# Tuning a minibinder against a bacterial cupin

A tryptophan sits in a loop near the end of our target, a bacterial cupin domain-containing protein. That loop, along with nearby strands and turns, forms the site for an 82-residue helical minibinder.

The target: MPLLHATDHQSFDIPGTRFTGLAAPSRGASETATWRLNVQPGTAGTPHRVTREEIFVALSGTAQATLNGEVLDIPAGDTLIVPASSTFALANPYDAPFEAIAIFPVGGEFVVGDAAPFTLPWAR

The starting binder: ERERERERERAEAELRERERAALREHAEKLRAYLRRRRRNPAAVADKLQEQKYVMEIAIPQVEQLGDPDLTREIKRLYRELQ

Predicted starting complex, target first:
Amino acid sequence: MPLLHATDHQSFDIPGTRFTGLAAPSRGASETATWRLNVQPGTAGTPHRVTREEIFVALSGTAQATLNGEVLDIPAGDTLIVPASSTFALANPYDAPFEAIAIFPVGGEFVVGDAAPFTLPWAR
Amino acid sequence: ERERERERERAEAELRERERAALREHAEKLRAYLRRRRRNPAAVADKLQEQKYVMEIAIPQVEQLGDPDLTREIKRLYRELQ
């Protein structure tokens, strides 16, 4: 069944950030993965490179992105396109939680420092 | 239809093996950085912060993979990193 119910979503926590898997290959999507993220106030971003284009649609709060060295705010209502091969970090230096939907191709990977590329658990 | 199913199964198996290999590499790199930290903490401080992020993501990934030995090793390394 192609309709995915909110009660069946799985969440994953790392310090300061909750990821909620929405569409993913394990749930029937073949081309595009999506997840919701909630970034708590004070969370610092970790720089990483994305191997495919990643898109963020901001729903509430404001985040501070560093995209290829440029610092920019992403307030609710804005959409950020992170081009393939970009270096990106997402932080929330503000007082309210930041919430967004992320969109990323199936098979896209993150690269952190000299670590091997990896896919994201919430997009599998 | 049967052939398409077998092709999908092969692709999934190949993905799982690639993920397992990447997780083993992450563990080996962290082990090396932890040895260097013991000798010279300041020289690797920034690298260990990157490794922390990698391992935070690796834990749910290795749990999804269903490899108990690798899960145990990755969690052990993460605890040592702390």

The tryptophan is the target's W122, with P121 and F118 close by. The binder meets this surface with its first two helices. Each step mutates the best binder so far, the parent, and is judged against it. All structures and binding changes here are computed, not measured in a lab.

## R16K and Q51R

Would swapping the parent for the R16K/Q51R variant improve our hit? No, the prediction is a large setback, with no trustworthy binding arrangement. Neither R16 on helix 1 nor Q51 on helix 2 holds a steady contact in the parent, so the contacts don't explain it.

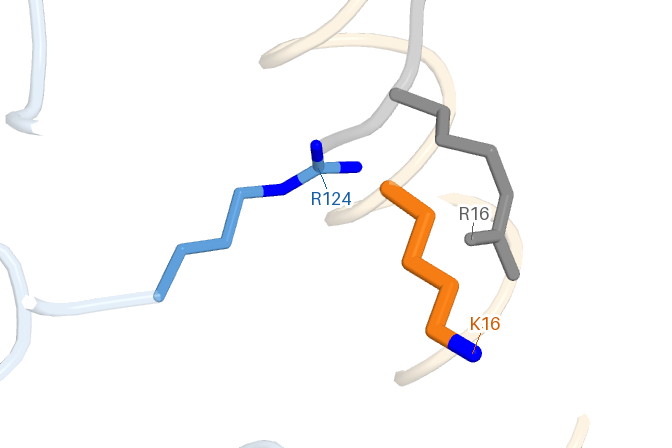
R16K near the target's R124, with the variant overlaid on the parent's pose: old side chain gray, new one orange, target residues blue. Here and below, any dashes link polar atoms that lie close in one sampled model; the text goes by what most predictions agree on, which may be fewer bonds.

## R16Q, E19L and E25D

What happens to binding with R16Q, E19L and E25D? Predicted binding falls sharply, and the placement becomes uncertain. On the parent's first helix, E19 forms a salt bridge with the target's R124, E25 rests against the target's A116, and R16 has no regular partner. Leucine cannot make that bridge and aspartate has less reach, though neither can be blamed alone.

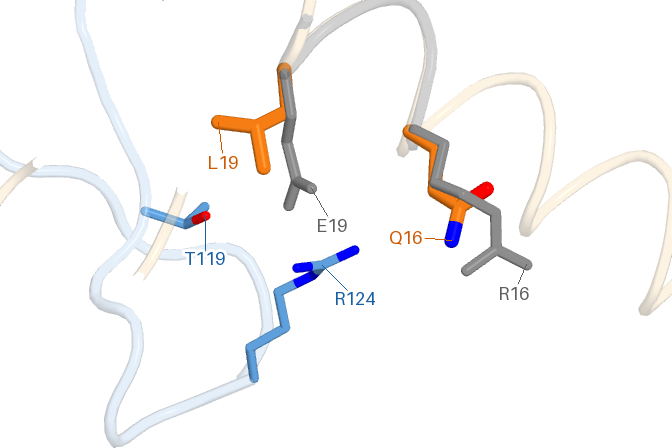
E19L and R16Q overlaid on the parent's pose, beside the target's T119 and R124.

## H26N and I57Y

Does H26N with I57Y improve binding, or is it a liability? It's a serious predicted liability, leaving no reliable pose. The parent's H26 lies against the target's A116 and F118, while I57 on helix 2 nestles among the target's F118, L120, P121 and W122. Asparagine gives up a ring, and tyrosine may be too bulky for that hollow.

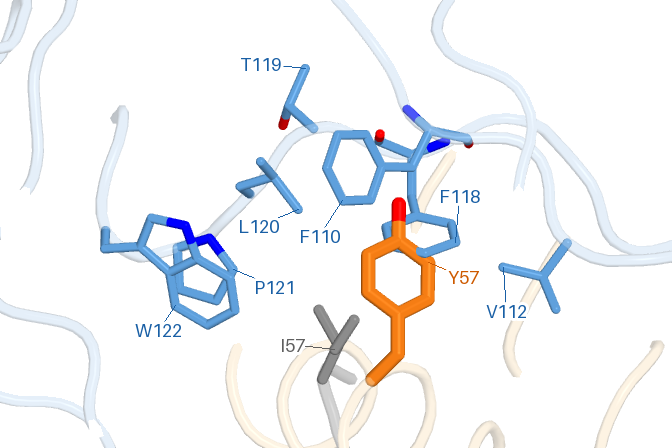
I57Y overlaid on the parent's pose, among target residues including F118, P121 and W122.

## A22V and P60L

True or false: A22V with P60L would cost the binder some binding. False; it gains a great deal in the model. P60 touches the target's F12 and P121, and L60 adds I14 and W122. Leucine probably fills this hydrophobic patch better, and suits a helix better than proline does. V22 merely grazes the target's A116, P117 and now F118, although its share isn't isolated. Both mutations carry forward.

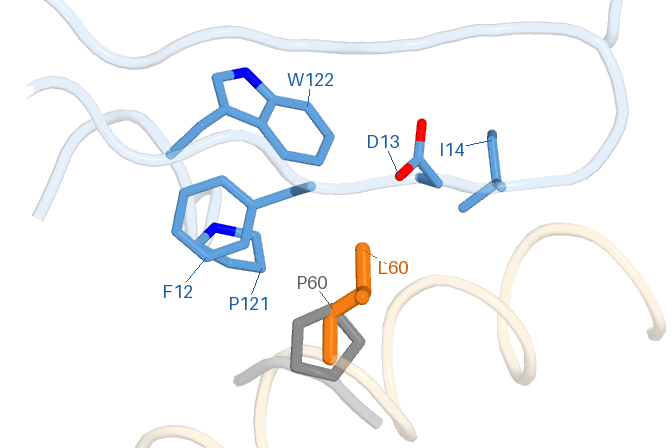
P60L beside the target's F12, I14, P121 and W122.

## V22L, E50S and Q64N

Is the V22L/E50S/Q64N variant an upgrade? No, it's a predicted setback. L22 settles against the target's F118, but the binder's H26 loses that contact. On helix 2, S50 only brushes the target's V112, where E50 was seated. N64 gives up glutamine's hydrogen bonds to the target's R124 and P121 backbone, plausibly because it is too short.

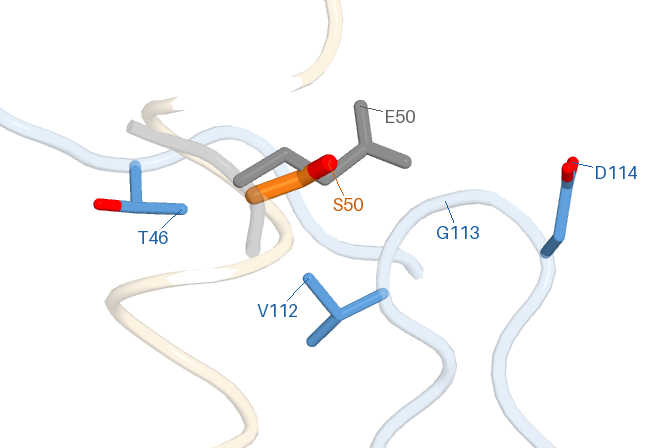
E50S near the target's T46, V112 and G113.

## K29R and E50I

Where do K29R and E50I take binding? Down, in the prediction, and the binder docks differently. K29 on helix 1 hydrogen-bonds to the backbone of the target's D114. R29 instead pairs with the target's D13, close to the like charge of the target's R18. I50 has no lasting contact to replace glutamate's with the target's V112.

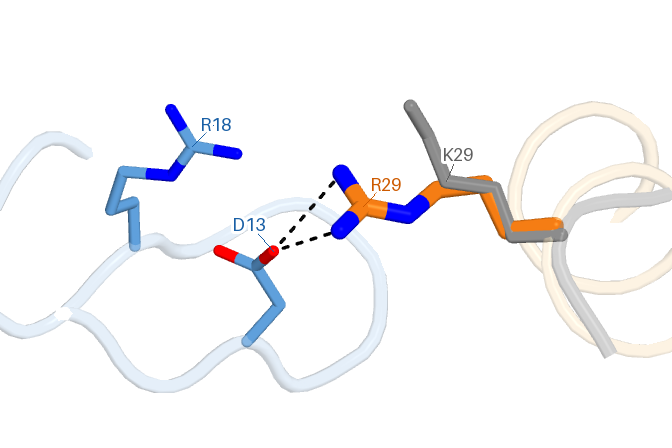
K29R near the target's D13 and R18, with the parent overlaid on the new pose.

## E50Q and L60Y

Do E50Q and L60Y help or hurt? Neither; the modelled effect is about neutral. Q50, similar in shape to glutamate, stays on the target's V112. Y60 keeps the target's F12 and P121, but trades I14 and W122 for a hydrogen bond to the D13 backbone. The exchange may roughly balance, and the parent stays.

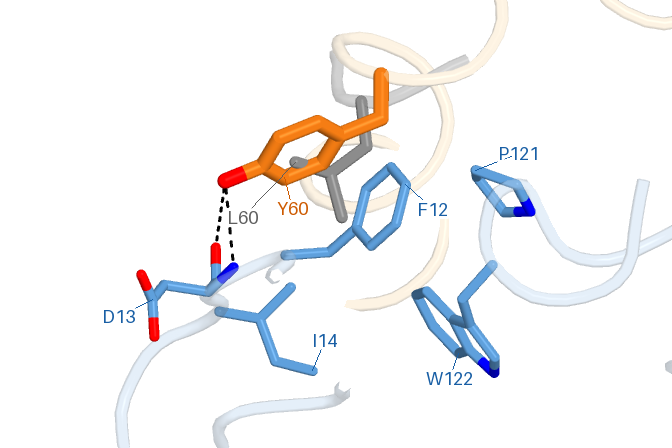
L60Y with the target's F12, D13, I14, P121 and W122.

## E50Y and I57V

True or false: E50Y with I57V would weaken binding. True, binding is predicted to drop, and the pose changes. Y50 leaves the target's V112 for P121 and the D13 backbone. V57 moves from the target's F118, P121 and W122 to I14, P15 and T46. The large new ring may encourage this rearrangement.

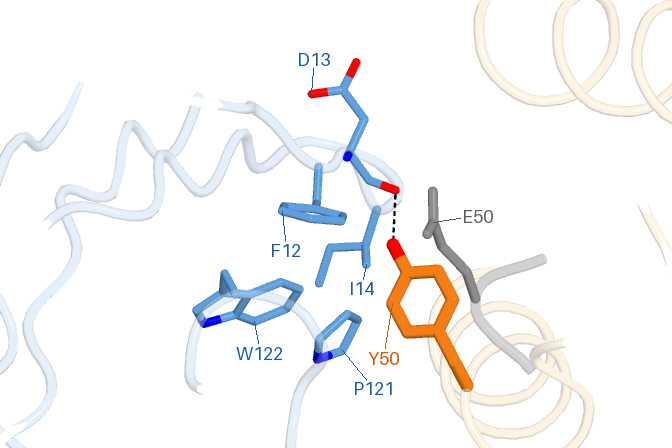
E50Y near the target's D13 and P121, with the parent overlaid on the new pose.

## E25Y, H26G and E50Y

Would E25Y, H26G and E50Y make a better hit? No, they bring a major computed setback and no dependable pose. Glycine removes the H26 side chain, which lies on the target's A116 and F118, and tends to loosen helices. The tyrosines add bulk where glutamates meet the target's A116 and V112. Any of these could contribute.

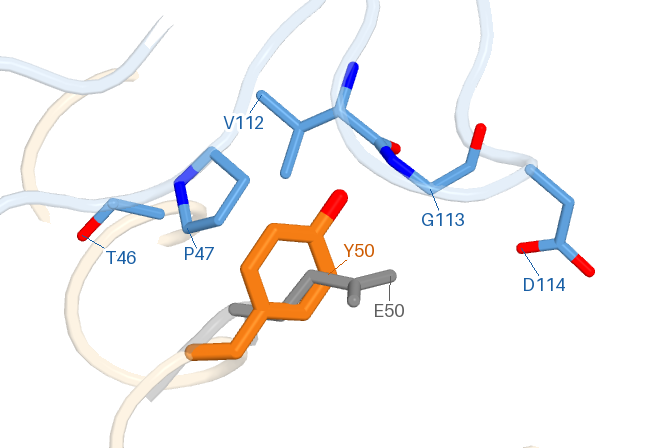
E50Y overlaid on the parent's pose, near the target's T46, V112 and D114.

## E19K and I57V

What becomes of binding under E19K and I57V? It is expected to stay about level, so the parent remains. V57 is smaller than isoleucine but still reaches the target's F118, P121 and W122. K19 forfeits the salt bridge and hardly meets the target's R124, suggesting that this charge pair is dispensable.

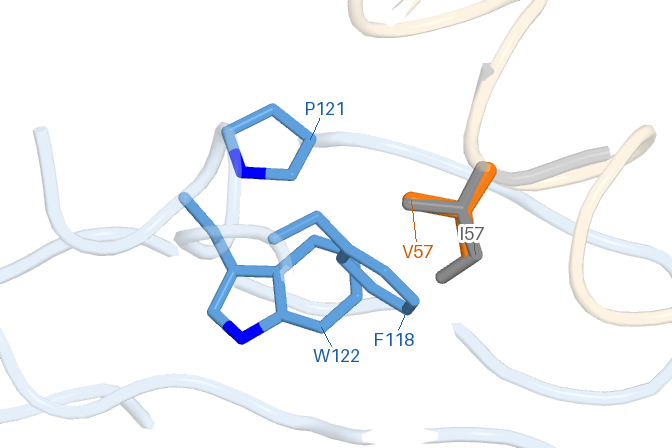
I57V against the target's F118, P121 and W122.

## E25A, E56R and Q61L

Are E25A, E56R and Q61L an asset or a liability? A liability, the model says. A25 only skims the target's A116. On helix 2, R56 keeps the target's I14 but trades P15 for a hydrogen bond to the D13 backbone. L61 adds contact with the target's F118 and R124, yet cannot make glutamine's hydrogen bond to the T119 backbone. The binder's L60 also slips off the target's W122.

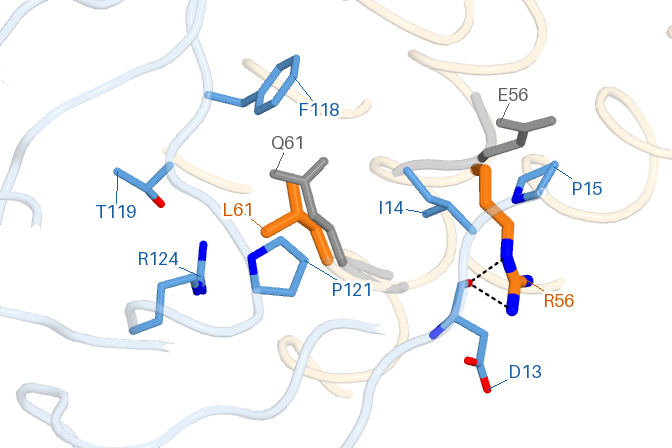
Q61L and E56R, with target residues including D13, I14, F118 and P121.

## E19D, E50R and I57V

True or false: E19D, E50R and I57V would sacrifice binding. False; predicted binding is roughly retained, and the parent is kept. D19 preserves the salt bridge to the target's R124, and R50 shifts from the target's V112 to P47. V57 holds the target's F118 and P121 but not W122. New contacts between the binder's Y33 and the target's D114 may compensate.

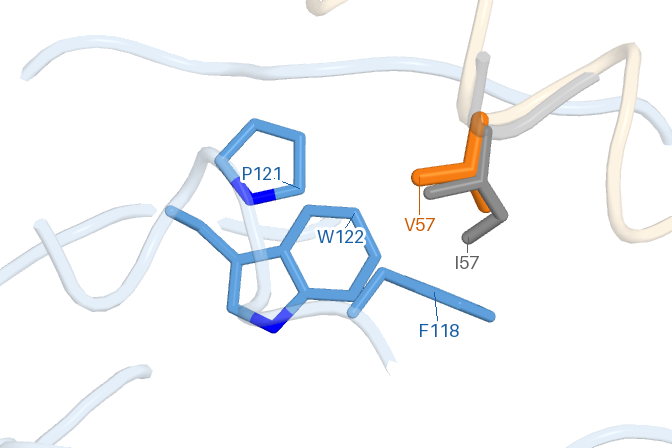
I57V near the target's F118, P121 and W122.

## E50V, Y53N and Q61D

Would E50V, Y53N and Q61D improve on the parent? No, the computed result is worse. The Y53 ring on helix 2 spans the target's I14, T46 and V112, whereas N53 reaches only T46, a likely cost. V50 stays on the target's V112, and D61 swaps its hydrogen bond to the target's T119 for a salt bridge with R124.

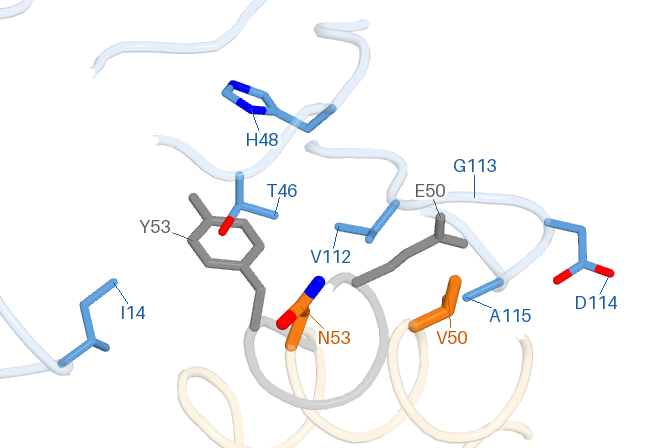
Y53N and E50V among target residues including I14, T46 and V112.

## V54I, E56R and L60A

How does binding respond to V54I, E56R and L60A? It decreases in the model, and the binder repositions. I54 leaves the target's V112 and A115 for I14, while R56 leaves the target's I14 and P15 for A115. A60 just brushes the target's T46, and is probably too small to anchor the patch that leucine fills.

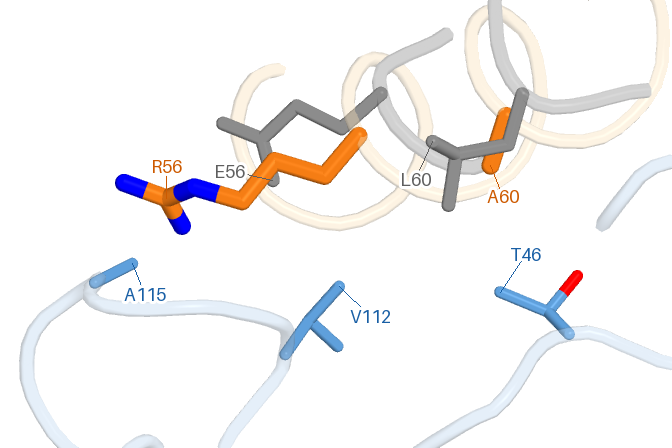
L60A and E56R near the target's T46, V112 and A115, with the parent overlaid on the new pose.

## L34V and D69A

Does L34V with D69A improve binding, or hold it back? It improves predicted binding, and both mutations carry forward. Neither position 34 on helix 1 nor 69 on helix 3 steadily touches the target, before or after. Contacts don't account for the gain, which might come from the binder's own fold.

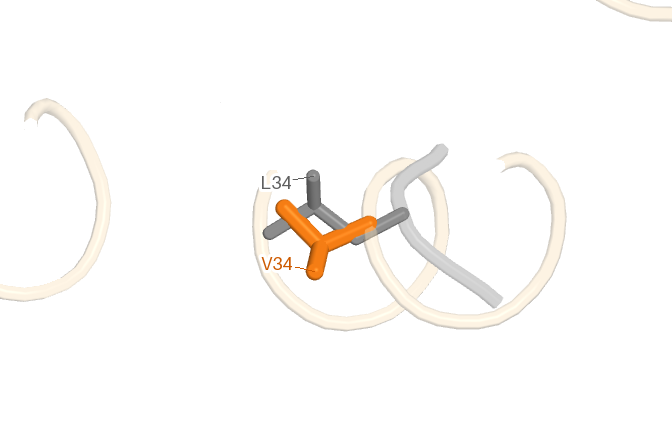
L34V, with no target residue close enough to draw.

## E25A, L60K and Q61L

True or false: E25A, L60K and Q61L would give up some binding. True, by prediction. A25 loses the target's A116, and L61 again drops the hydrogen bond to the target's T119. K60 keeps the target's F12 and P121 and bonds to the D13 backbone, but its charge may sit poorly beside that nonpolar patch.

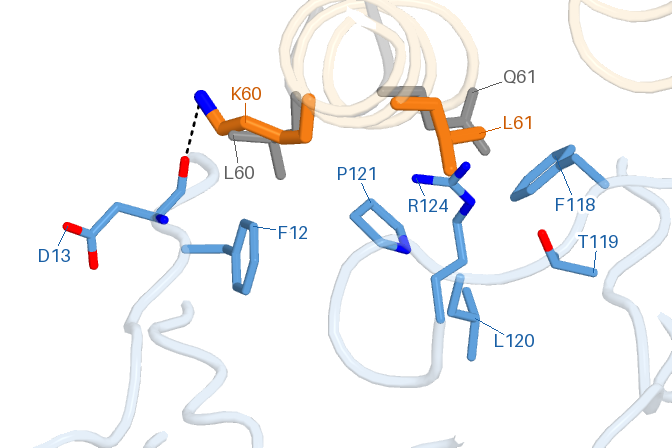
Q61L and L60K near the target's F12, D13, F118 and P121.

## R16A, V54L and Q61G

Would swapping in R16A, V54L and Q61G improve our hit? Yes, it's a predicted improvement, and all three are kept. L54 retains valine's contact with the target's V112 and extends to F118. G61 loses the hydrogen bond to the target's T119 and only grazes P121 and R124, while position 16 still has no steady partner. The binder's Y53 also gains the target's H48. Better hydrophobic packing is a plausible cause, though no mutation is isolated.

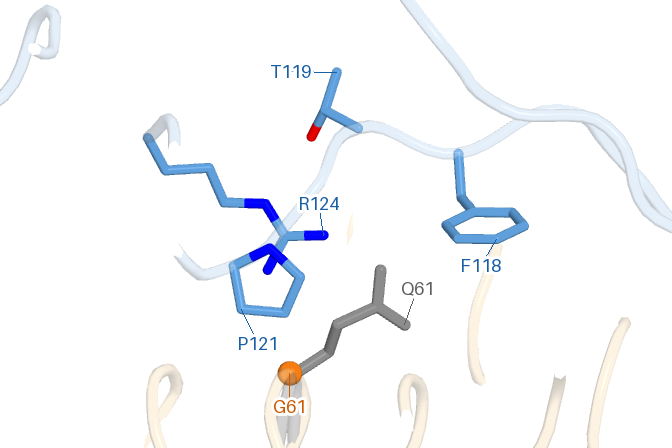
Q61G near the target's F118, T119, P121 and R124.

## The resulting binder

The best design carries R16A, A22V, L34V, V54L, P60L, Q61G and D69A. Its predicted binding is far better than the start's, and its interface is modelled with confidence.

Its sequence: ERERERERERAEAELAERERAVLREHAEKLRAYVRRRRRNPAAVADKLQEQKYLMEIAILGVEQLGDPALTREIKRLYRELQ

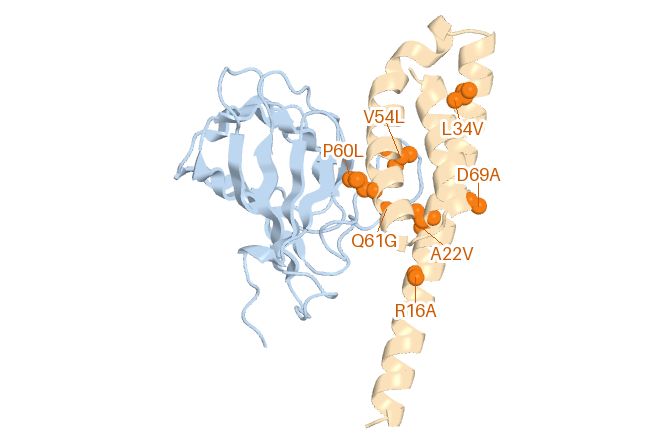
The final complex, with the target pale blue, the binder pale orange and the changed side chains as orange spheres.

## What this target wants

The predictions favor a hydrophobic face on helix 2. The binder's L60 covers the target's F12, P121 and W122, with tyrosine a tolerated substitute. Isoleucine at 57, or sometimes valine, meets the target's F118, P121 and W122. Leucine at 54 links the target's V112 and F118, and an aromatic ring at 53 spans the target's I14, T46, H48 and V112.

Around that core, the models favor the binder's H26 on the target's A116 and F118, K29 by the target's D114, and Q64 bonding to the target's P121 backbone and R124. Binder position 50 accepts long polar side chains, 61 can be glycine, and 19 need not be acidic.

Since mutations came in groups, the warnings are tentative. Predicted binding suffers in every variant that replaces H26, shortens Y53 or Q64, or carries a hydrophobic residue at 50, arginine at 29 or 56, tyrosine at 57, or alanine or lysine at 60.